Single substitutions in a minibinder against a PemK/MazF family toxin

The target was a type II toxin-antitoxin system PemK/MazF family toxin from Brevibacillus.

Target sequence: MTYEQGSIVLLPFPFSDLEGMEKRPALVLSNADSQEKTGRFICMMITSAMPVNEYDIVIQNWEAAGLLKPSVAKVNRVFTINQELVIKVLGKLEHSDFYTIFQAFFRLFQERSTKSQE

Starting binder sequence: NQELKNKEIKKLKKELKSAIIFHIKYLIKVISGEKMTRREWAMMELTLQYIVSTIAEIKELQQ

Every structure and binding outcome described here was predicted by computation, and none was measured.

Step 1 made Y50F in binder helix 2, and predicted binding was unchanged. The tyrosine had rested against target F13 and F79. The phenylalanine kept F13 and exchanged F79 for target F15, M45 and R77, while binder L46 also reached F13. An aromatic ring without the hydroxyl appeared sufficient in this largely nonpolar patch. The starting design remained the parent sequence.

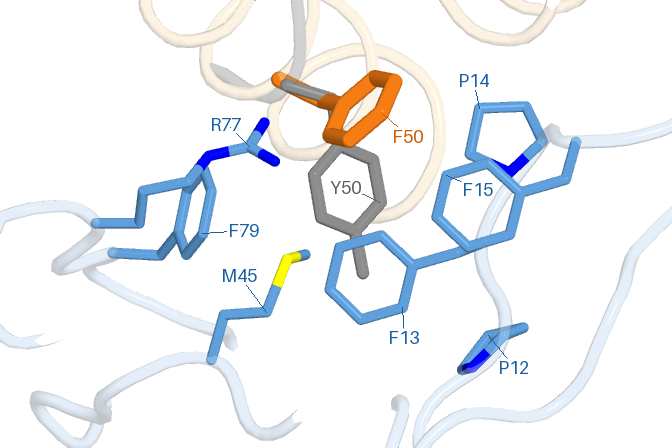
Binder Y50F, with the old side chain in gray, the new one in orange, and target residues including F13, F15, M45 and F79 in blue. In every panel, a dashed line is a polar contact in that particular model; some don't hold up in repeat predictions, and the text doesn't count them.

In step 2, Y50P ranked worse and was dropped. The binder could no longer be placed reliably on the target. Proline removed the ring that had met target F13 and F79, and because it cannot donate a backbone hydrogen bond, it probably disturbed helix 2 as well.

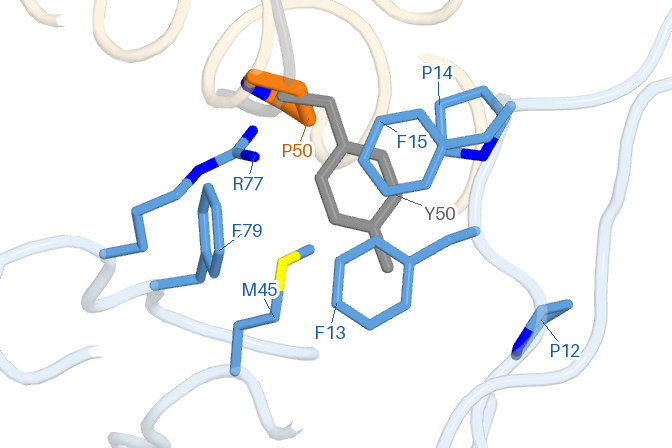
Binder Y50P near target F13, F15, M45 and F79.

Step 3, F22L in helix 1, ranked level with the parent sequence and was not kept. The phenylalanine had touched target P14, F15 and M21, whereas leucine reached only P14. The wider reach of the ring seemed to contribute little.

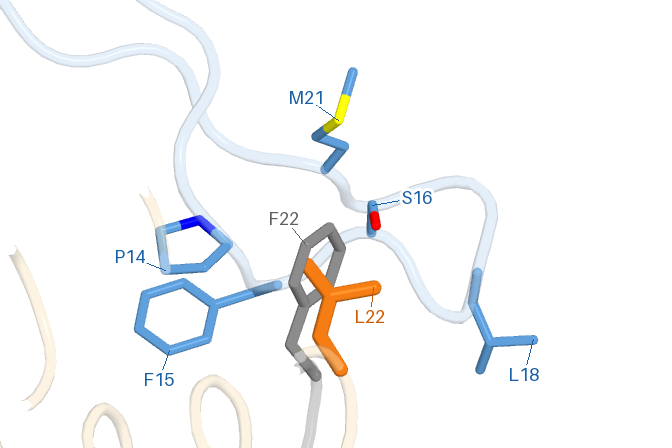
Binder F22L beside target P14, F15 and M21.

F22I, in step 4, left computed binding where it was and was set aside. Isoleucine held on to target P14 and F15 but lost M21, again suggesting that this position did not need an aromatic residue.

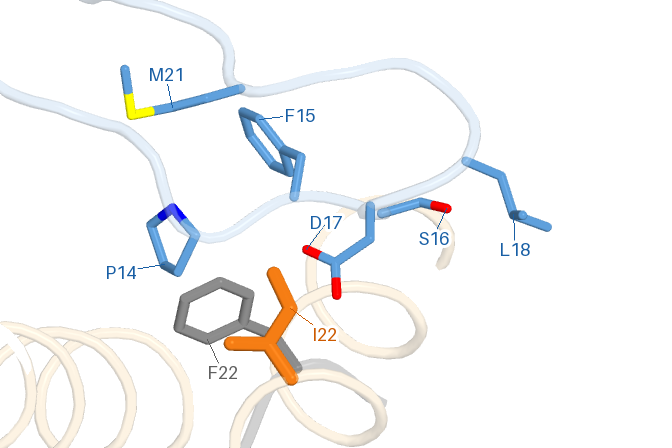
Binder F22I with target P14, F15, S16 and M21.

Step 5 introduced E8F in helix 1, with no change in predicted binding. The glutamate had only grazed target A49. The phenylalanine settled against it, and binder L4 met target M50. However, binder Y50 lost target F79, and binder E15 came near the similarly charged target E22. These shifts may have cancelled or may each have been minor. The parent sequence stayed the same.

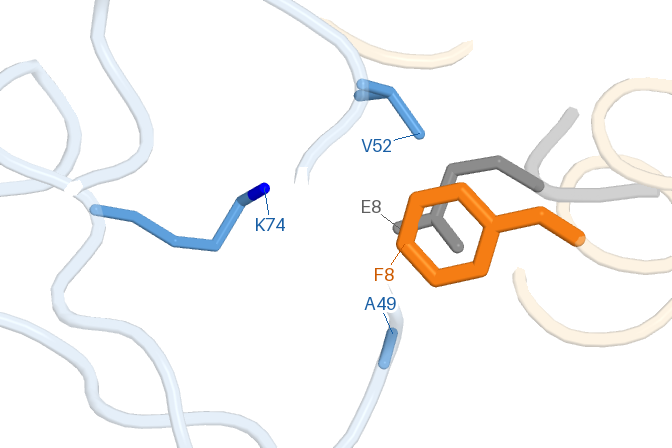
Binder E8F near target A49, V52 and K74.

In step 6, A19Q in helix 1 was computed to be neutral and was not retained. Alanine had sat against target P14, while glutamine only skimmed F13 and P14. Binder Y50 gained a hydrogen bond to the backbone of target P12, and binder T47 lost its contact with P14. A polar amide probably had little to offer this nonpolar surface.

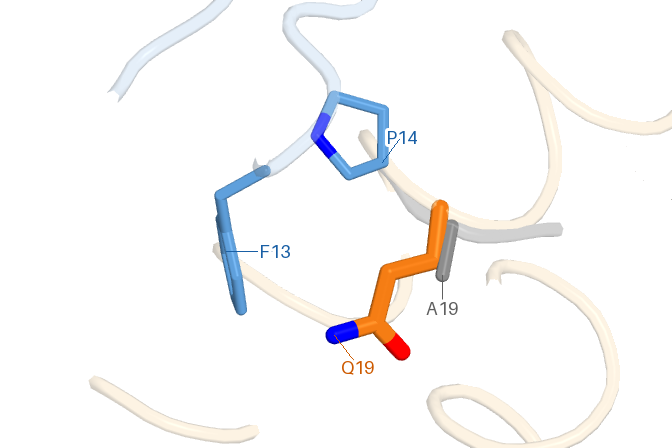
Binder A19Q beside target F13 and P14.

Step 7 tested F22S, which ranked about the same as the parent sequence and did not replace it. Serine gave up the packing against target P14, F15 and M21, keeping only a faint contact with P14, which binder M43 now reached. Tolerance of even a small polar residue suggested that position 22 carried little of the interface.

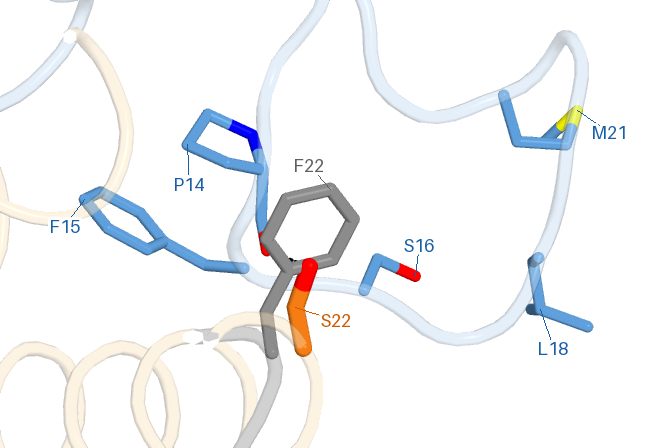
Binder F22S near target P14, F15 and M21.

With T47K in helix 2, step 8, computed binding went down. Threonine had lain against target P14, and the lysine variant gave no dependable model of the complex. A long, charged side chain may have been hard to fit beside the proline, although there were no contacts to confirm this. The substitution was discarded.

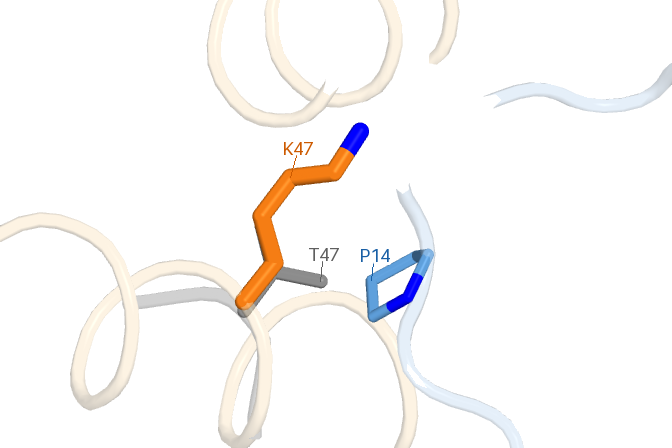
Binder T47K next to target P14.

Step 9, E45D in helix 2, left predicted binding unchanged and was not kept. The shorter aspartate lost the salt bridge to target R40 and scarcely reached target T80, while binder E57 gained packing against target R77. The salt bridge looked dispensable, as ion pairs exposed to water often are.

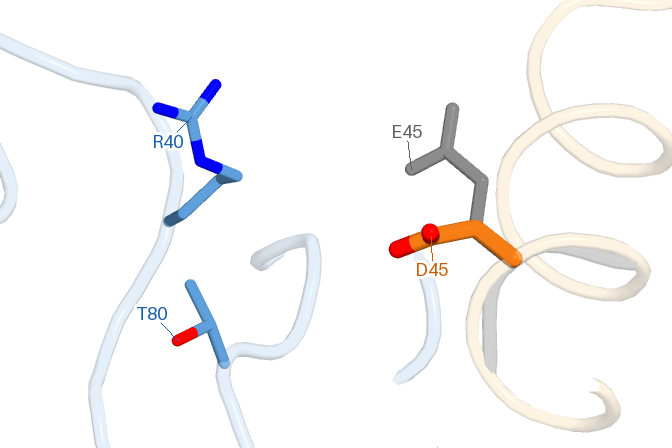
Binder E45D with target R40 and T80.

In step 10, the A19L variant was predicted to bind better. Alanine had touched only target P14, and leucine covered both F13 and P14. Nearby, binder M43 reached target P14, binder L46 reached target P12, and binder Y50 formed a hydrogen bond to the P12 backbone. Target R77 lost its hydrogen bond with binder T54 and its salt bridge with binder E57. Since A19Q had produced the same Y50 bond without benefit, fuller nonpolar packing was the likelier cause. A19L entered the parent sequence.

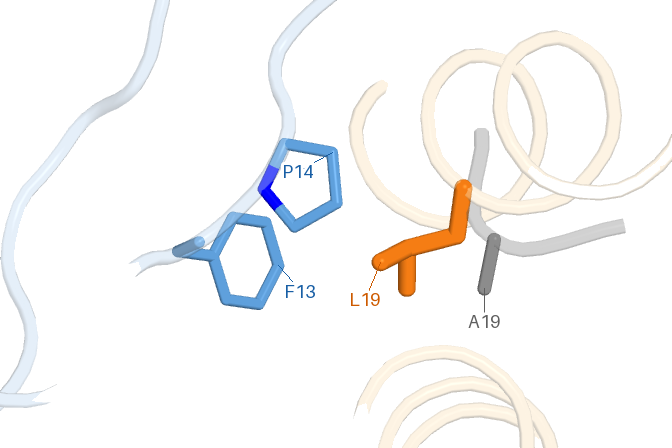
Binder A19L beside target F13 and P14.

Step 11 made S53A in helix 2, and computed binding held steady. Serine had formed a hydrogen bond with target R77 and touched F79. Alanine only brushed target M45 and R77, and binder Y50 also lost F79. The serine hydroxyl was apparently not essential. The substitution was not carried forward.

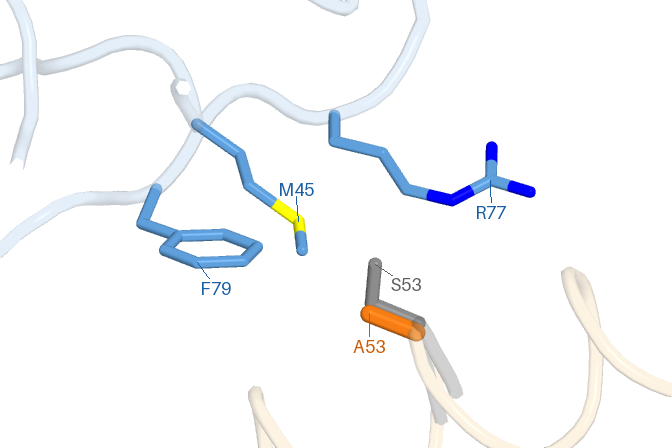
Binder S53A near target M45, R77 and F79.

E15R in helix 1, step 12, was computed to be unfavorable and was rejected. Arginine still lay against target F13, but the glutamate's salt bridge to target R24 gave way to neighboring positive charges. With the packing preserved, the charge reversal was the probable cause.

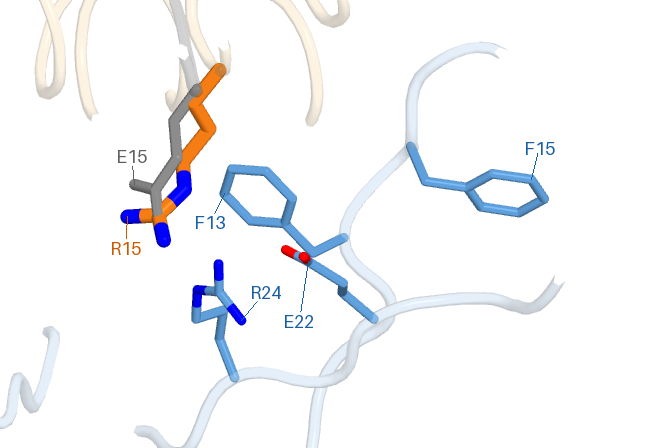
Binder E15R with target F13, E22 and R24.

In step 13, E15K reduced predicted binding. Lysine likewise kept target F13 and placed a positive charge near R24. In addition, binder F22 lost target M21, and binder E57 lost its salt bridge to target K74. Both basic substitutions pointed to a preference for an acid opposite R24, and the parent sequence kept E15.

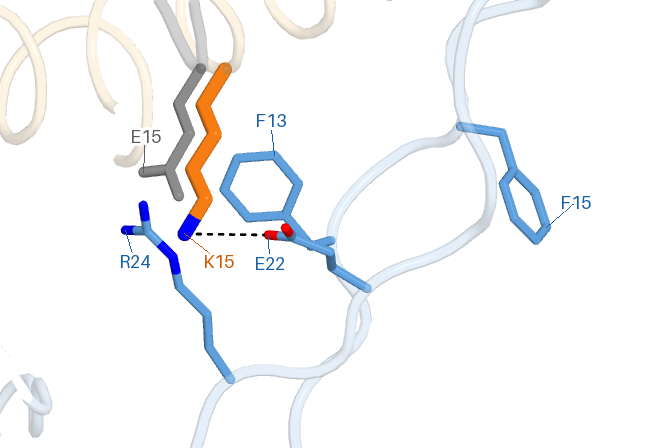
Binder E15K with target F13, E22 and R24.

Step 14, S18I in helix 1, ranked no differently from the parent sequence and was set aside. Serine had touched target F15 and S16. Isoleucine shifted to P14 and F15, while binder T47 lost P14. The added bulk seemed to redistribute contacts along this stretch of the target without a net gain.

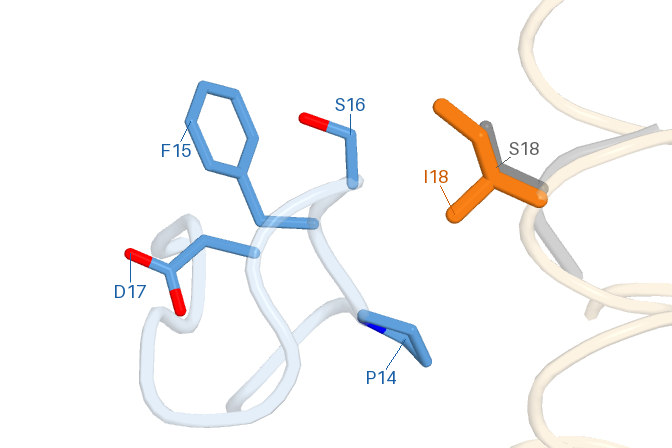
Binder S18I near target P14, F15 and S16.

The Y50V variant of step 15 was predicted to bind worse and was dropped. Tyrosine had packed against target F13, P14 and F79 and formed a hydrogen bond to the P12 backbone. Valine touched F13, F15 and F79 and made no such bond. Binder E15 and L19 moved from target F13 to F15, binder M43 lost target P14, and binder K11 approached the positive target R24. Because phenylalanine had been tolerated, albeit before A19L, the missing ring was a likelier explanation than the missing hydroxyl.

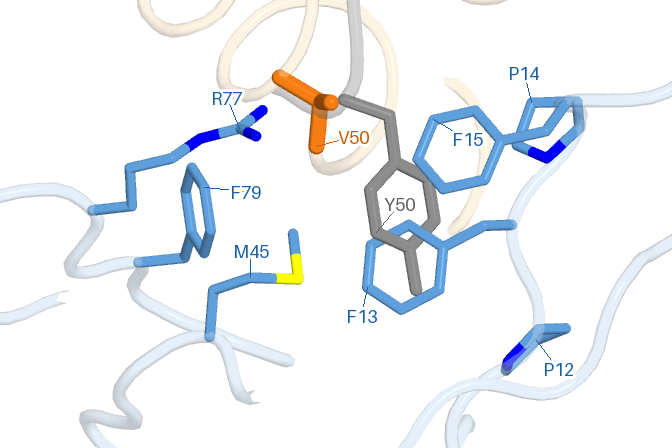
Binder Y50V among target P12, F13, P14, F15 and F79.

In step 16, E60L near the end of helix 2 improved predicted binding. The glutamate had formed a salt bridge with target R77, whereas leucine made only glancing contact with target N53. Binder T54 regained its hydrogen bond to R77, and binder E57 came near the negative target D56. These contacts did not clearly explain the gain. E60L joined A19L in the parent sequence.

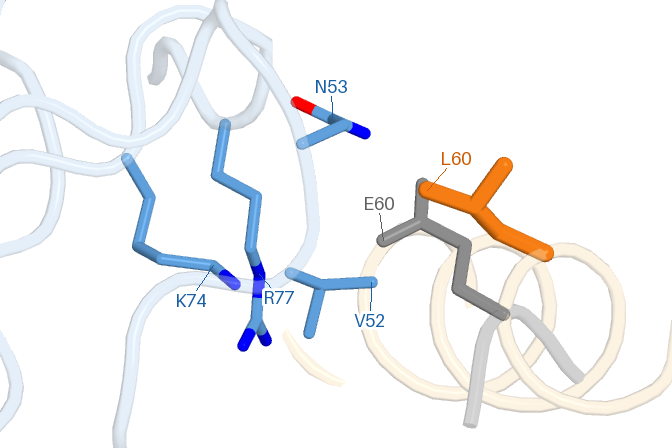
Binder E60L near target V52, N53 and R77.

Step 17 made S18A, and computed binding went up. In this parent sequence the serine had touched only target F15, and alanine touched both F15 and S16. Alanine favors a helix and has no hydroxyl to strip of water. Given the neutral result with isoleucine, small size may have mattered along with nonpolar character. S18A was added to the parent sequence.

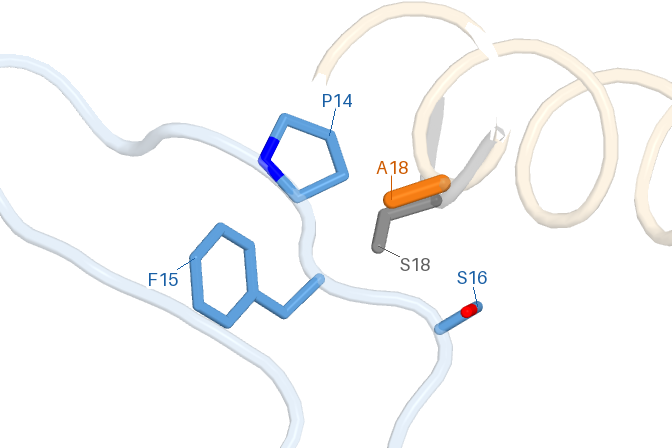
Binder S18A beside target P14, F15 and S16.

In step 18, E57Q in helix 2 ranked far worse. Despite lying near target D56, the glutamate had formed a salt bridge with target K74, made hydrogen bonds to N53 and N76, and rested against R77. Glutamine kept only marginal contact with K74 and R77. The two side chains are almost the same size, so the negative charge probably held this network together. Binder E57 was retained.

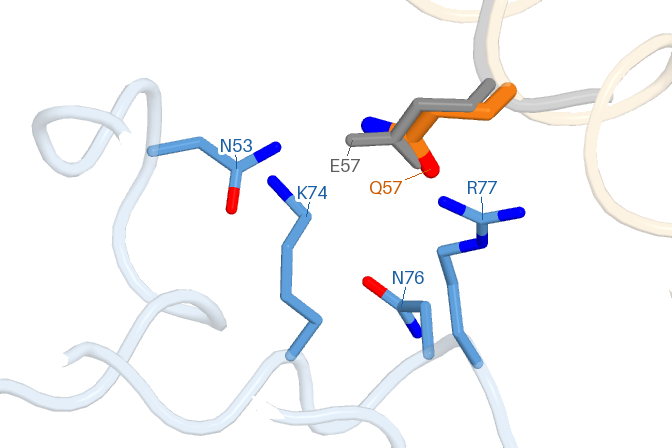
Binder E57Q among target N53, K74, N76 and R77.

Step 19, L60K, was computed to be strongly unfavorable and was rejected. In the model of the current parent sequence, leucine lay against target Y55. Lysine lost that contact and hardly reached target N53 and N76, while binder E57 lost its hydrogen bonds to both and moved away from target D56. Leucine had outranked both an acid and a base here, which suggested that a nonpolar side chain helped seat this end of the helix.

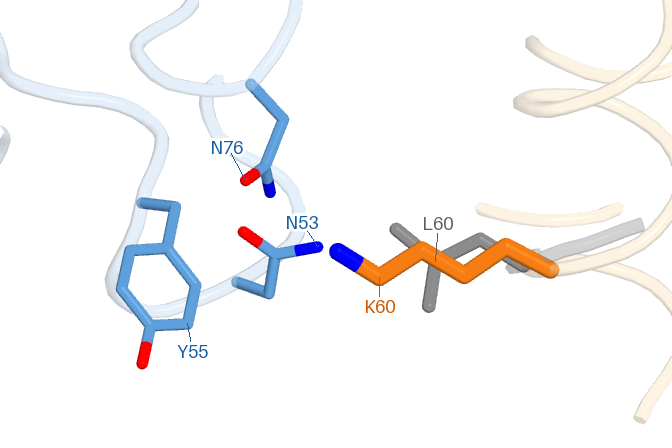
Binder L60K near target N53, Y55 and N76.

The best design carried S18A/A19L/E60L. It ranked far better than the starting design, and its interface was predicted with confidence.

Final binder sequence: NQELKNKEIKKLKKELKALIIFHIKYLIKVISGEKMTRREWAMMELTLQYIVSTIAEIKLLQQ

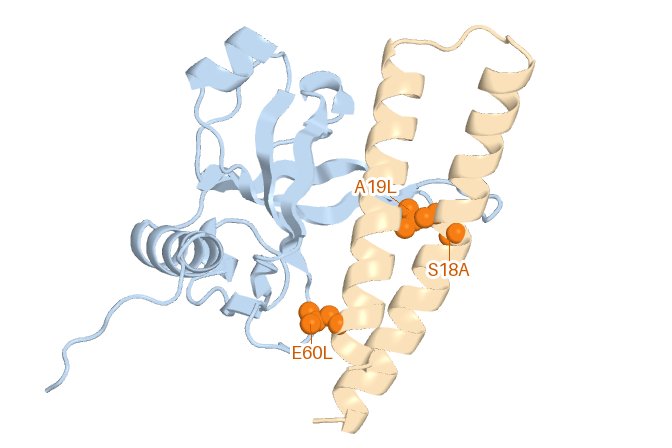
The whole final complex, with the target in pale blue, the binder in pale orange, and the side chains that differ from the start as orange spheres.

Overall, the predictions favored nonpolar coverage of the target stretch from P12 to S16, with alanine at binder position 18, leucine at 19 and an aromatic ring at 50. They also favored glutamate at binder position 15, opposite target R24, and especially at 57, opposite target K74, N53 and N76, with leucine at binder position 60 beside target Y55. Binder R38, R39, A42, M43, L46 and Q49 also lined the modelled interface, mostly along target F79 to L85, but were never varied. Binder positions 8, 22, 45 and 53 tolerated the substitutions tried. The predictions disfavored a positive charge at binder position 15, lysine at 47, proline or valine at 50, removal of the charge at 57, and a charged residue at 60.